# Substitutions in a minibinder against a bacterial tRNA methyltransferase

A phenylalanine on a target helix is the landmark of this site, with other nonpolar side chains around it and several arginines nearby. The target is a putative bacterial tRNA (cytidine(34)-2'-O)-methyltransferase, and the binder is a helical minibinder of 87 residues. All structures and binding outcomes here are computed estimates, and none has been measured.

Target sequence: MVHVVLVHPEIAWNTGNVGRTCLAAGARLHVVRPLGFSLDEASLRRAGLDYWEHVSPVVWPSWEVLEPRLGEMGEPCFFSAEAQRDLWDVTFPPRVAFVFGRESTGLPESVRMRFRERLVRIPMAPGPVRSLNLSTAVAIVLFEVLRQHRHRSDLFG

Starting binder: MDEDREQFLRMVDAVSPDGASAVEDVLLYFLQAGDPEIAVALFRHVWRRNGDEPLSPDYRERFAEEYAEVAGLDADDVRALLAEVDR

This is the structural model for those sequences.
Amino acid sequence: MVHVVLVHPEIAWNTGNVGRTCLAAGARLHVVRPLGFSLDEASLRRAGLDYWEHVSPVVWPSWEVLEPRLGEMGEPCFFSAEAQRDLWDVTFPPRVAFVFGRESTGLPESVRMRFRERLVRIPMAPGPVRSLNLSTAVAIVLFEVLRQHRHRSDLFG
Amino acid sequence: MDEDREQFLRMVDAVSPDGASAVEDVLLYFLQAGDPEIAVALFRHVWRRNGDEPLSPDYRERFAEEYAEVAGLDADDVRALLAEVDR
């Protein structure tokens, strides 16, 4: 089982897109409060997230509540643009928790320092836009784990 | 039907529909990772979902030039990969 954890996500649209990708991948979505938006149905409908009822994320009141439970999800892996290890150089076990930070500033500094040995960078496509959108970052990671865990003939025919 | 292939295709469909940029970023990631076959599979599925029209020569050339340079790849290699999408 693959778990995706968004720590303090700020933009409903990004979290909704992550949810859609998780649903497709069979991954479990977790969100850690505080959020930059409301999870109530009316607010999500205003953000255009009509499929949200199918996502059913696990909502955590804080990082401190979630952190001791990471081991139950699988091997944790934290994504940061400042990491030294590249995604394509990391091999993932069958049970894994992928942890992503907020759109504006990434993972909290305390989390990055505490888990510095588990930080991974997504090599970004060069271009005038320097940052990778949160939902795109999650999508890349979910495609990478699928690539690692499946036979290629099963994927492409 | 292969469940893994169906999951792969659903994931391609789930990538943000508000533009080609999310699909292009995933594709560029795999080109840079040295896995062009998964990039071709992504492209082929997206193109067929949009009506099975052949890639225009202008689009292929623009893509090859822009993304080969960005990914540090030979533009002729990218062109050859894109030609496989039409096959």

Each variant is made from, and compared with, the best design so far, called the template. Substitutions are always in the binder.

1. R5K+R10Y+A14I alters helix 1. Arg5 contacts target Asp154, Leu155 and Phe156, Arg10 rests on target Ala24, and Ala14 lies against target Arg20 and Thr21. The variant is predicted to impair binding severely. No reliable pose emerges, and although branched isoleucine may crowd the alanine's space, no single substitution can be blamed.

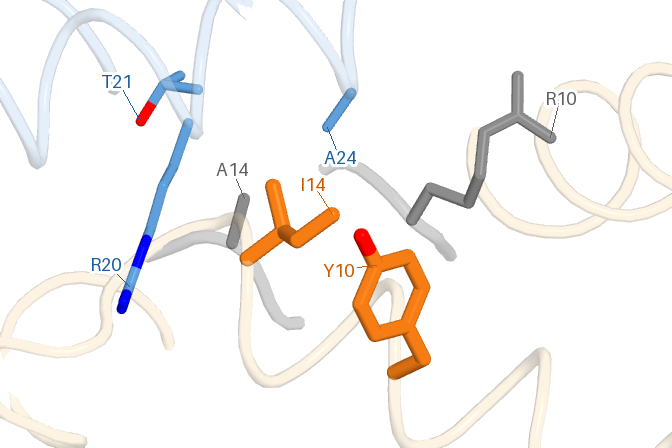
A14I and R10Y beside target Arg20, Thr21 and Ala24, with old side chains gray, new ones orange and target residues blue. Only one of the repeated predictions is pictured each time, with dashes for its possible hydrogen bonds; the discussion ignores those that don't recur across predictions.

2. M11A+D25Q+E37D spans three helices. Met11 nestles among target Ala24, Ala25, Leu142 and Phe143, Asp25 touches target Leu132 and Thr136, and Glu37 pairs with target Arg152. Predicted binding is greatly impaired, and the binder's placement is uncertain. Losing methionine's nonpolar bulk is a plausible cause.

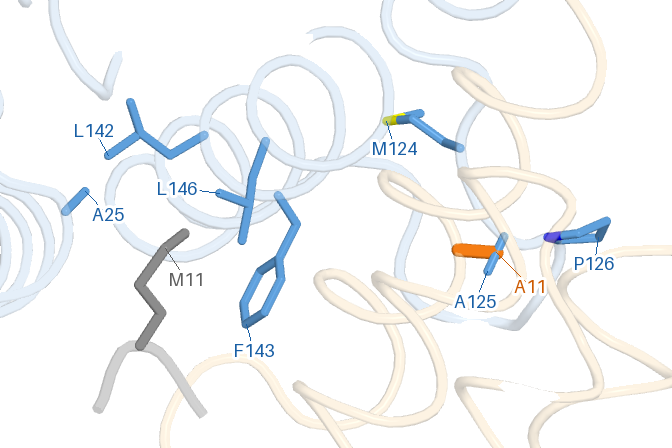
M11A overlaid on the template's pose, near target Ala25, Leu142, Phe143 and Leu146.

3. D2N+A14Q changes loop residue Asp2, which grazes target Ser153 and Asp154, and Ala14, which has a backbone hydrogen bond to target Arg20. The pair is predicted to impair binding sharply, leaving no dependable pose. Both larger replacements for Ala14 fare badly, suggesting limited room, though neither is tested alone.

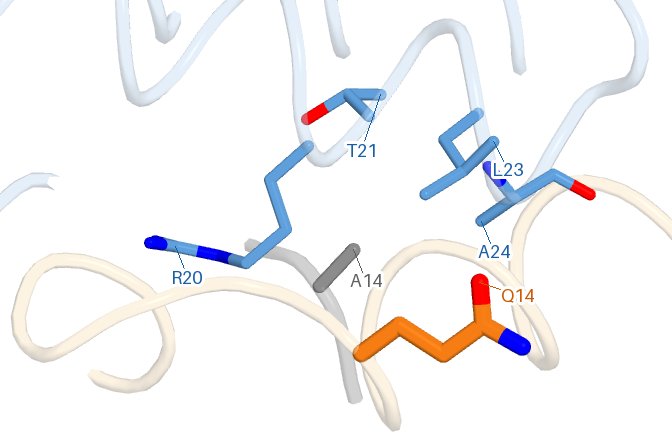
A14Q overlaid on the template's pose, near target Arg20, Thr21 and Ala24.

4. Q7F+Y29I replaces two hydrogen-bonding residues. Gln7 bonds to target Arg150 and the Ala25 backbone. Tyr29, on helix 2, lies against target Leu87, Trp88, Pro123 and Ile140, bonding to Glu144 and the Trp88 backbone. A large impairment of binding is predicted. The new contacts are unresolved, but neither new side chain can hydrogen-bond, and isoleucine lacks tyrosine's reach, which may explain the loss.

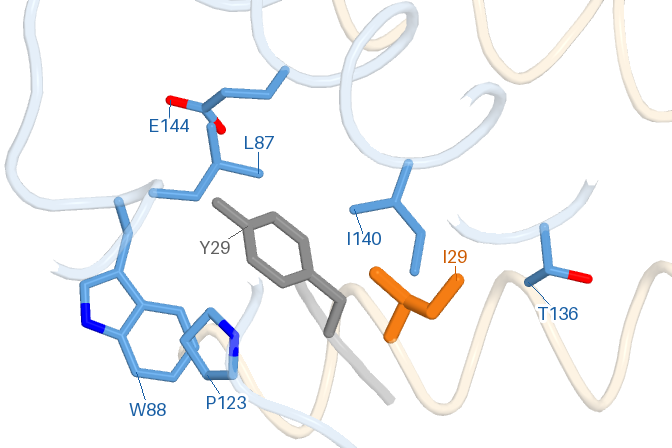
Y29I overlaid on the template's pose, among target Leu87, Trp88, Ile140 and Glu144.

5. R5D reverses the charge of Arg5, which touches target Leu155 and hydrogen-bonds to the target backbone at Asp154 and Phe156. This is predicted to impair binding. The pose is uncertain, but repulsion from target Asp154 could add to the cost of losing arginine.

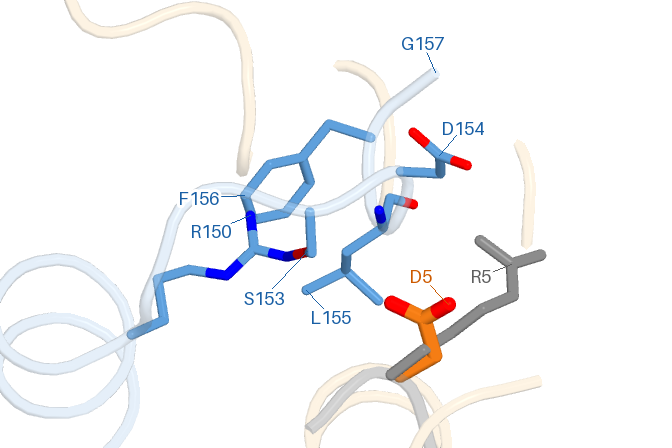
R5D beside target Asp154, Leu155 and Phe156.

6. R5K keeps the positive charge at that same contact with the target's C-terminal stretch. It too is predicted to impair binding, with no trustworthy pose. Charge alone thus seems insufficient, and arginine's reach and multiple hydrogen-bond donors probably matter in this template.

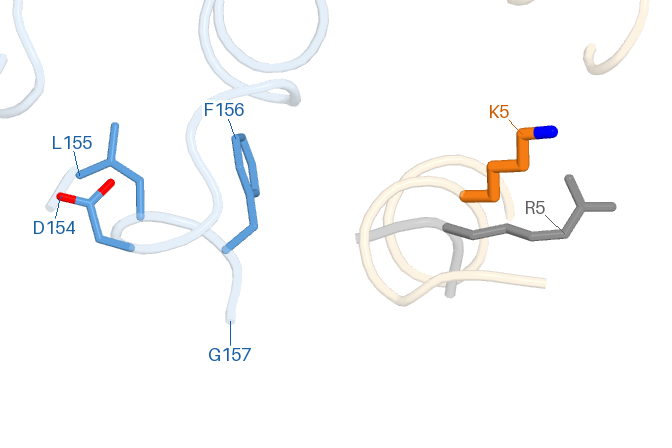
R5K beside target Asp154, Leu155, Phe156 and Gly157.

7. D4S+M11F changes Asp4 on helix 1, salt-bridged to target Arg150 and close to target Asp154, and Met11 in its nonpolar niche. The combination is predicted to impair binding heavily, and no clear pose results. A rigid ring may not fit where flexible methionine does, although removing the salt bridge could also contribute.

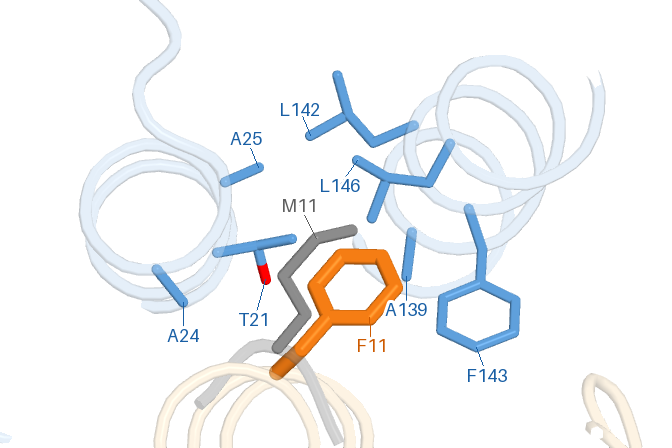
M11F among target Ala24, Ala25, Leu142 and Phe143.

8. M11V+F30H alters two neighbours of target Phe143, with Phe30 on helix 2 also touching target Glu144 and Arg147. Binding is predicted to be strongly impaired. The complex cannot be modelled reliably, but shorter valine and more polar histidine probably cover this nonpolar surface poorly.

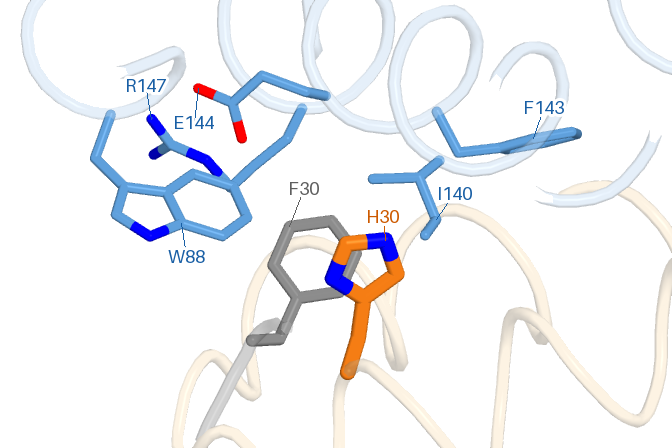
F30H near target Phe143, Glu144 and Arg147.

9. D25Q+V70R changes Asp25, against target Leu132 and Thr136, and Val70 on helix 4, which skims target Ala125 and Pro126. The variant is predicted to improve binding and becomes the template. Both positions keep their contacts. Elsewhere, target Arg152 trades its salt bridges with binder Asp35 and Glu37 for one with binder Asp2, and binder Asp4 bonds to the target His151 backbone. The local contacts do not explain the gain, but it makes D25Q a less likely culprit in variant 2.

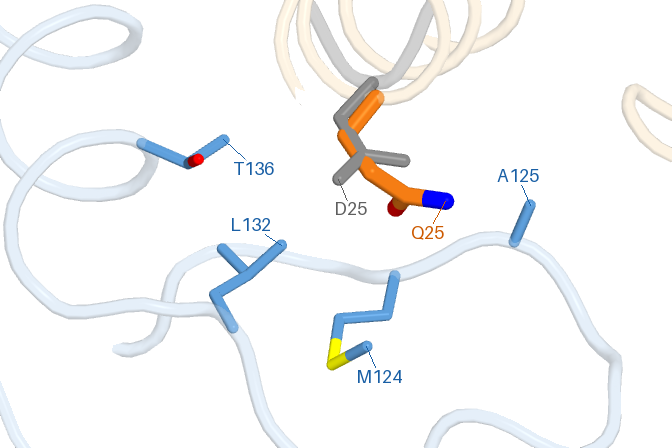
D25Q beside target Leu132 and Thr136.

10. D18E lengthens Asp18 on helix 1, which hydrogen-bonds to target Asn17 and forms a salt bridge with target Arg20. This one added methylene is predicted to impair binding severely. No credible pose is found, and in this template the longer side chain may carry the carboxylate past its partners.

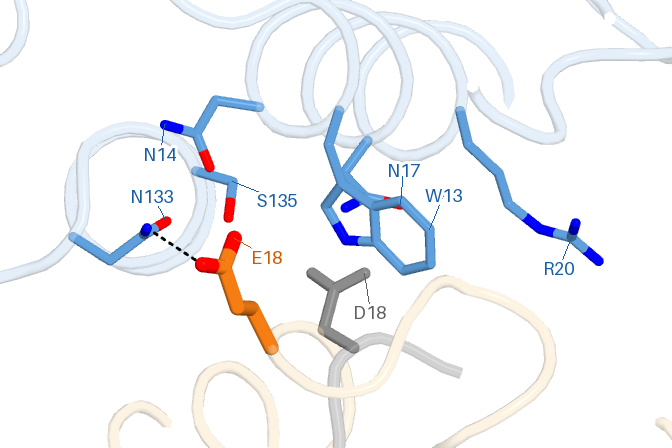
D18E near target Asn17, Arg20 and Ser135.

11. L42F enlarges Leu42 on helix 3, now only brushing target Phe143. Predicted binding improves, and the substitution is kept. Phe42 sits against that target ring, so fuller aromatic packing is the likely reason. Binder Asp4 and Arg5 also return to their original interactions with target Arg150 and Asp154, while the bonds gained in variant 9 disappear and binder Val26 leaves target Ile140.

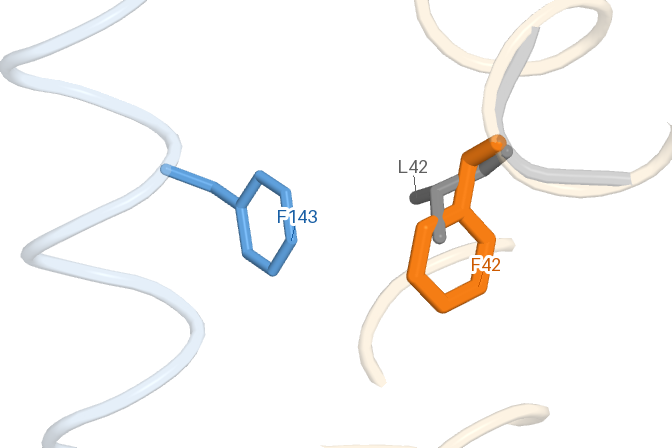
L42F beside target Phe143.

12. Q25V+F42E replaces Gln25, against target Leu132 and Thr136, and Phe42, against target Phe143. The prediction is for greatly impaired binding, without a reliable pose. Placing a carboxylate against a nonpolar ring is probably costly, though valine, which suits helices less well than glutamine, may share the blame.

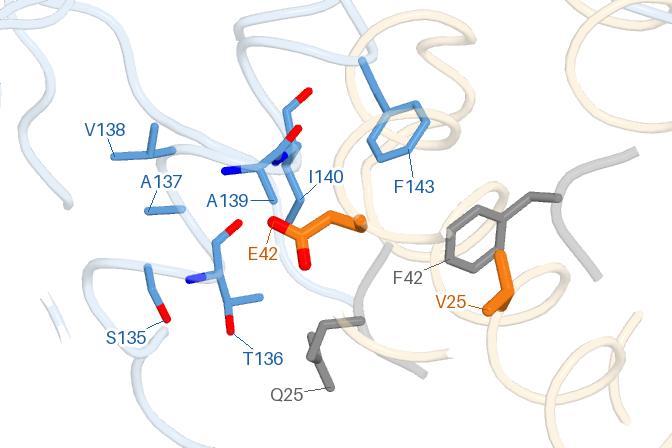
Q25V+F42E overlaid on the template's pose, near target Thr136, Ile140 and Phe143.

13. P17A replaces Pro17 on helix 1, which leans on target Arg20. It is predicted to improve binding and joins the template. Ala17 keeps that contact, binder Arg10 gains a hydrogen bond to the target Ala24 backbone, and binder Val15 reaches target Phe143. Binder Asp4 moves clear of like-charged target Asp154, while binder Arg5 and Ala14 lose backbone hydrogen bonds to the target. Removing proline may let the helix settle more favorably.

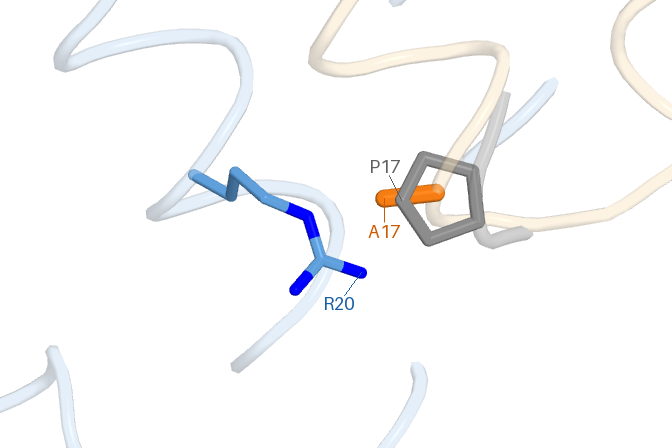
P17A beside target Arg20.

14. Q7R adds a charge at Gln7, which touches target Ala25 and bonds to its backbone. Predicted binding is essentially unchanged, so the template keeps glutamine. Arginine makes the same contacts, suggesting that either long hydrogen-bond donor serves.

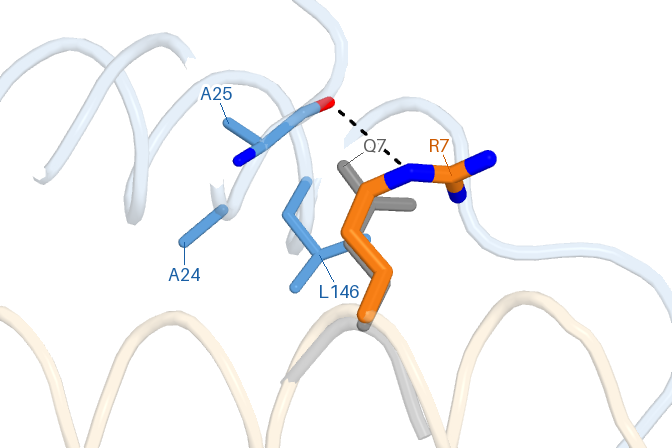
Q7R near target Ala24, Ala25 and Leu146.

15. V12I+D18E+A33V enlarges Val12 on target Phe143, Asp18 by target Asn17 and Arg20, and helix 2 residue Ala33 on target Trp88. Together they are predicted to improve binding, and all are carried forward. Ile12 keeps its contact, and Val33 adds target Arg147. Glu18 gives up the salt bridge with target Arg20 but hydrogen-bonds to target Ser135 and Thr136, including the latter's backbone. Since D18E alone fares badly in variant 10, the intervening L42F and P17A, or its two companions here, may let glutamate reach these partners. No single substitution can be credited.

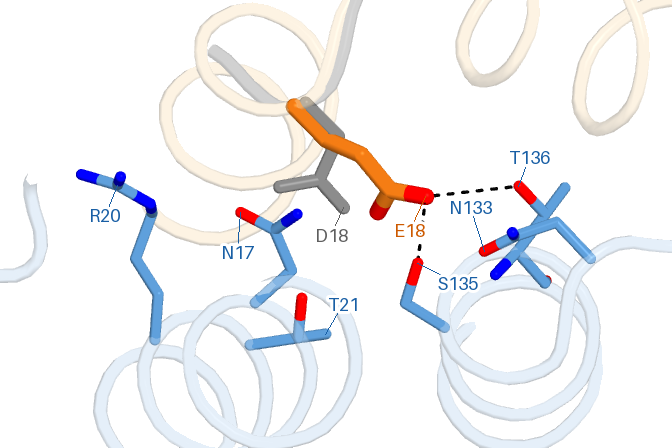
D18E among target Asn17, Arg20, Ser135 and Thr136.

16. D4I+A80R changes Asp4, against target Arg150, and Ala80 on helix 5, which has no lasting target contact. The pair is predicted to impair binding. Ile4 still touches the target arginine, and Arg80 makes no stable contact. An acid probably suits that positive neighbour better, though an indirect effect of A80R remains possible.

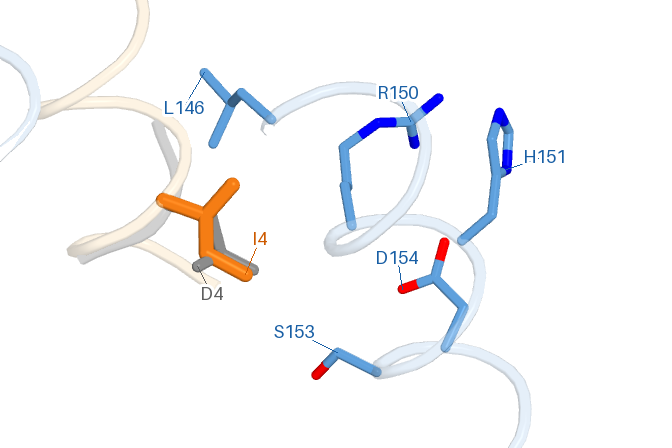
D4I near target Arg150, His151 and Asp154.

17. M11A+I38T+F63L shrinks Met11 in its niche, Ile38 on helix 3 against target Arg147 and Leu155, and Phe63 on helix 4, which lacks a persistent target contact. This is predicted to impair binding greatly. Ala11 retains only target Phe143, and Thr38 loses target Leu155. New contacts from binder Gln7, Ala14 and Gln32 do not compensate. Lost nonpolar packing is the likely cause, and F63L might also disturb the binder's fold.

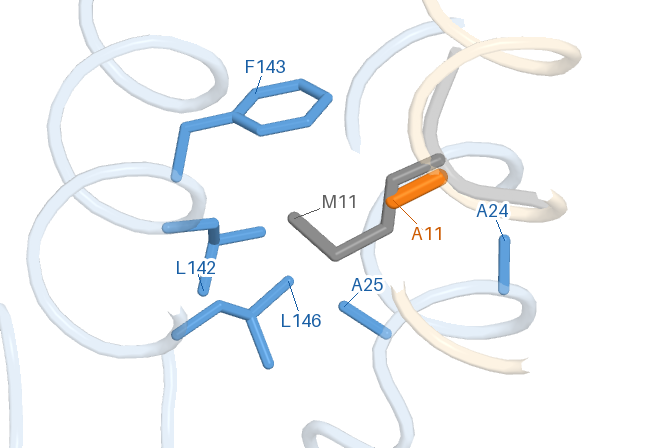
M11A among target Ala24, Ala25, Leu142 and Phe143.

The best design is variant 15, which carries V12I+P17A+D18E+D25Q+A33V+L42F+V70R and is predicted to bind far better than the start.

Final binder: MDEDREQFLRMIDAVSAEGASAVEQVLLYFLQVGDPEIAVAFFRHVWRRNGDEPLSPDYRERFAEEYAERAGLDADDVRALLAEVDR

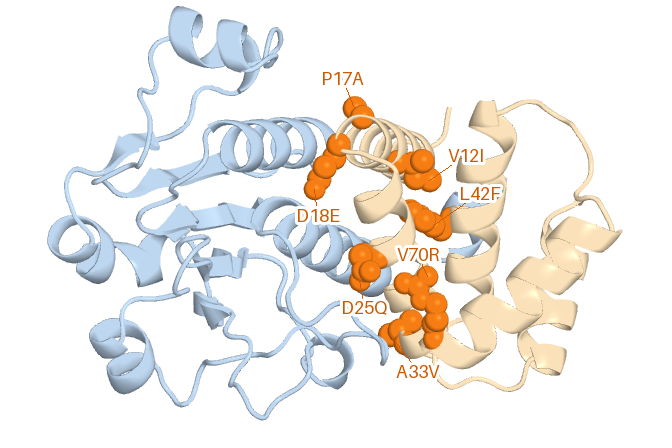
The final complex, with the target pale blue, the binder pale orange and side chains that differ from the start as orange spheres.

The predictions favor a nonpolar enclosure for target Phe143, formed by binder Phe8, Met11, Ile12, Val15, Val26, Phe30 and Phe42. An aromatic ring at position 42 helps on its own. Methionine appears preferred at 11, although every replacement comes with other substitutions. Around target Trp88, the favored design has binder Val33 and Tyr29, the latter also hydrogen-bonding to target Glu144.

At the rim, the predictions favor binder alanines at 14 and 17 against target Arg20, a long hydrogen-bond donor at 7, probably an acid at 4, and arginine at 5, at least in the starting design. Glutamate at 18 suits target Ser135 and Thr136 only in company with other changes. They argue against bulk at binder position 14, loss of the tyrosine at 29, and smaller, polar or charged side chains around target Phe143.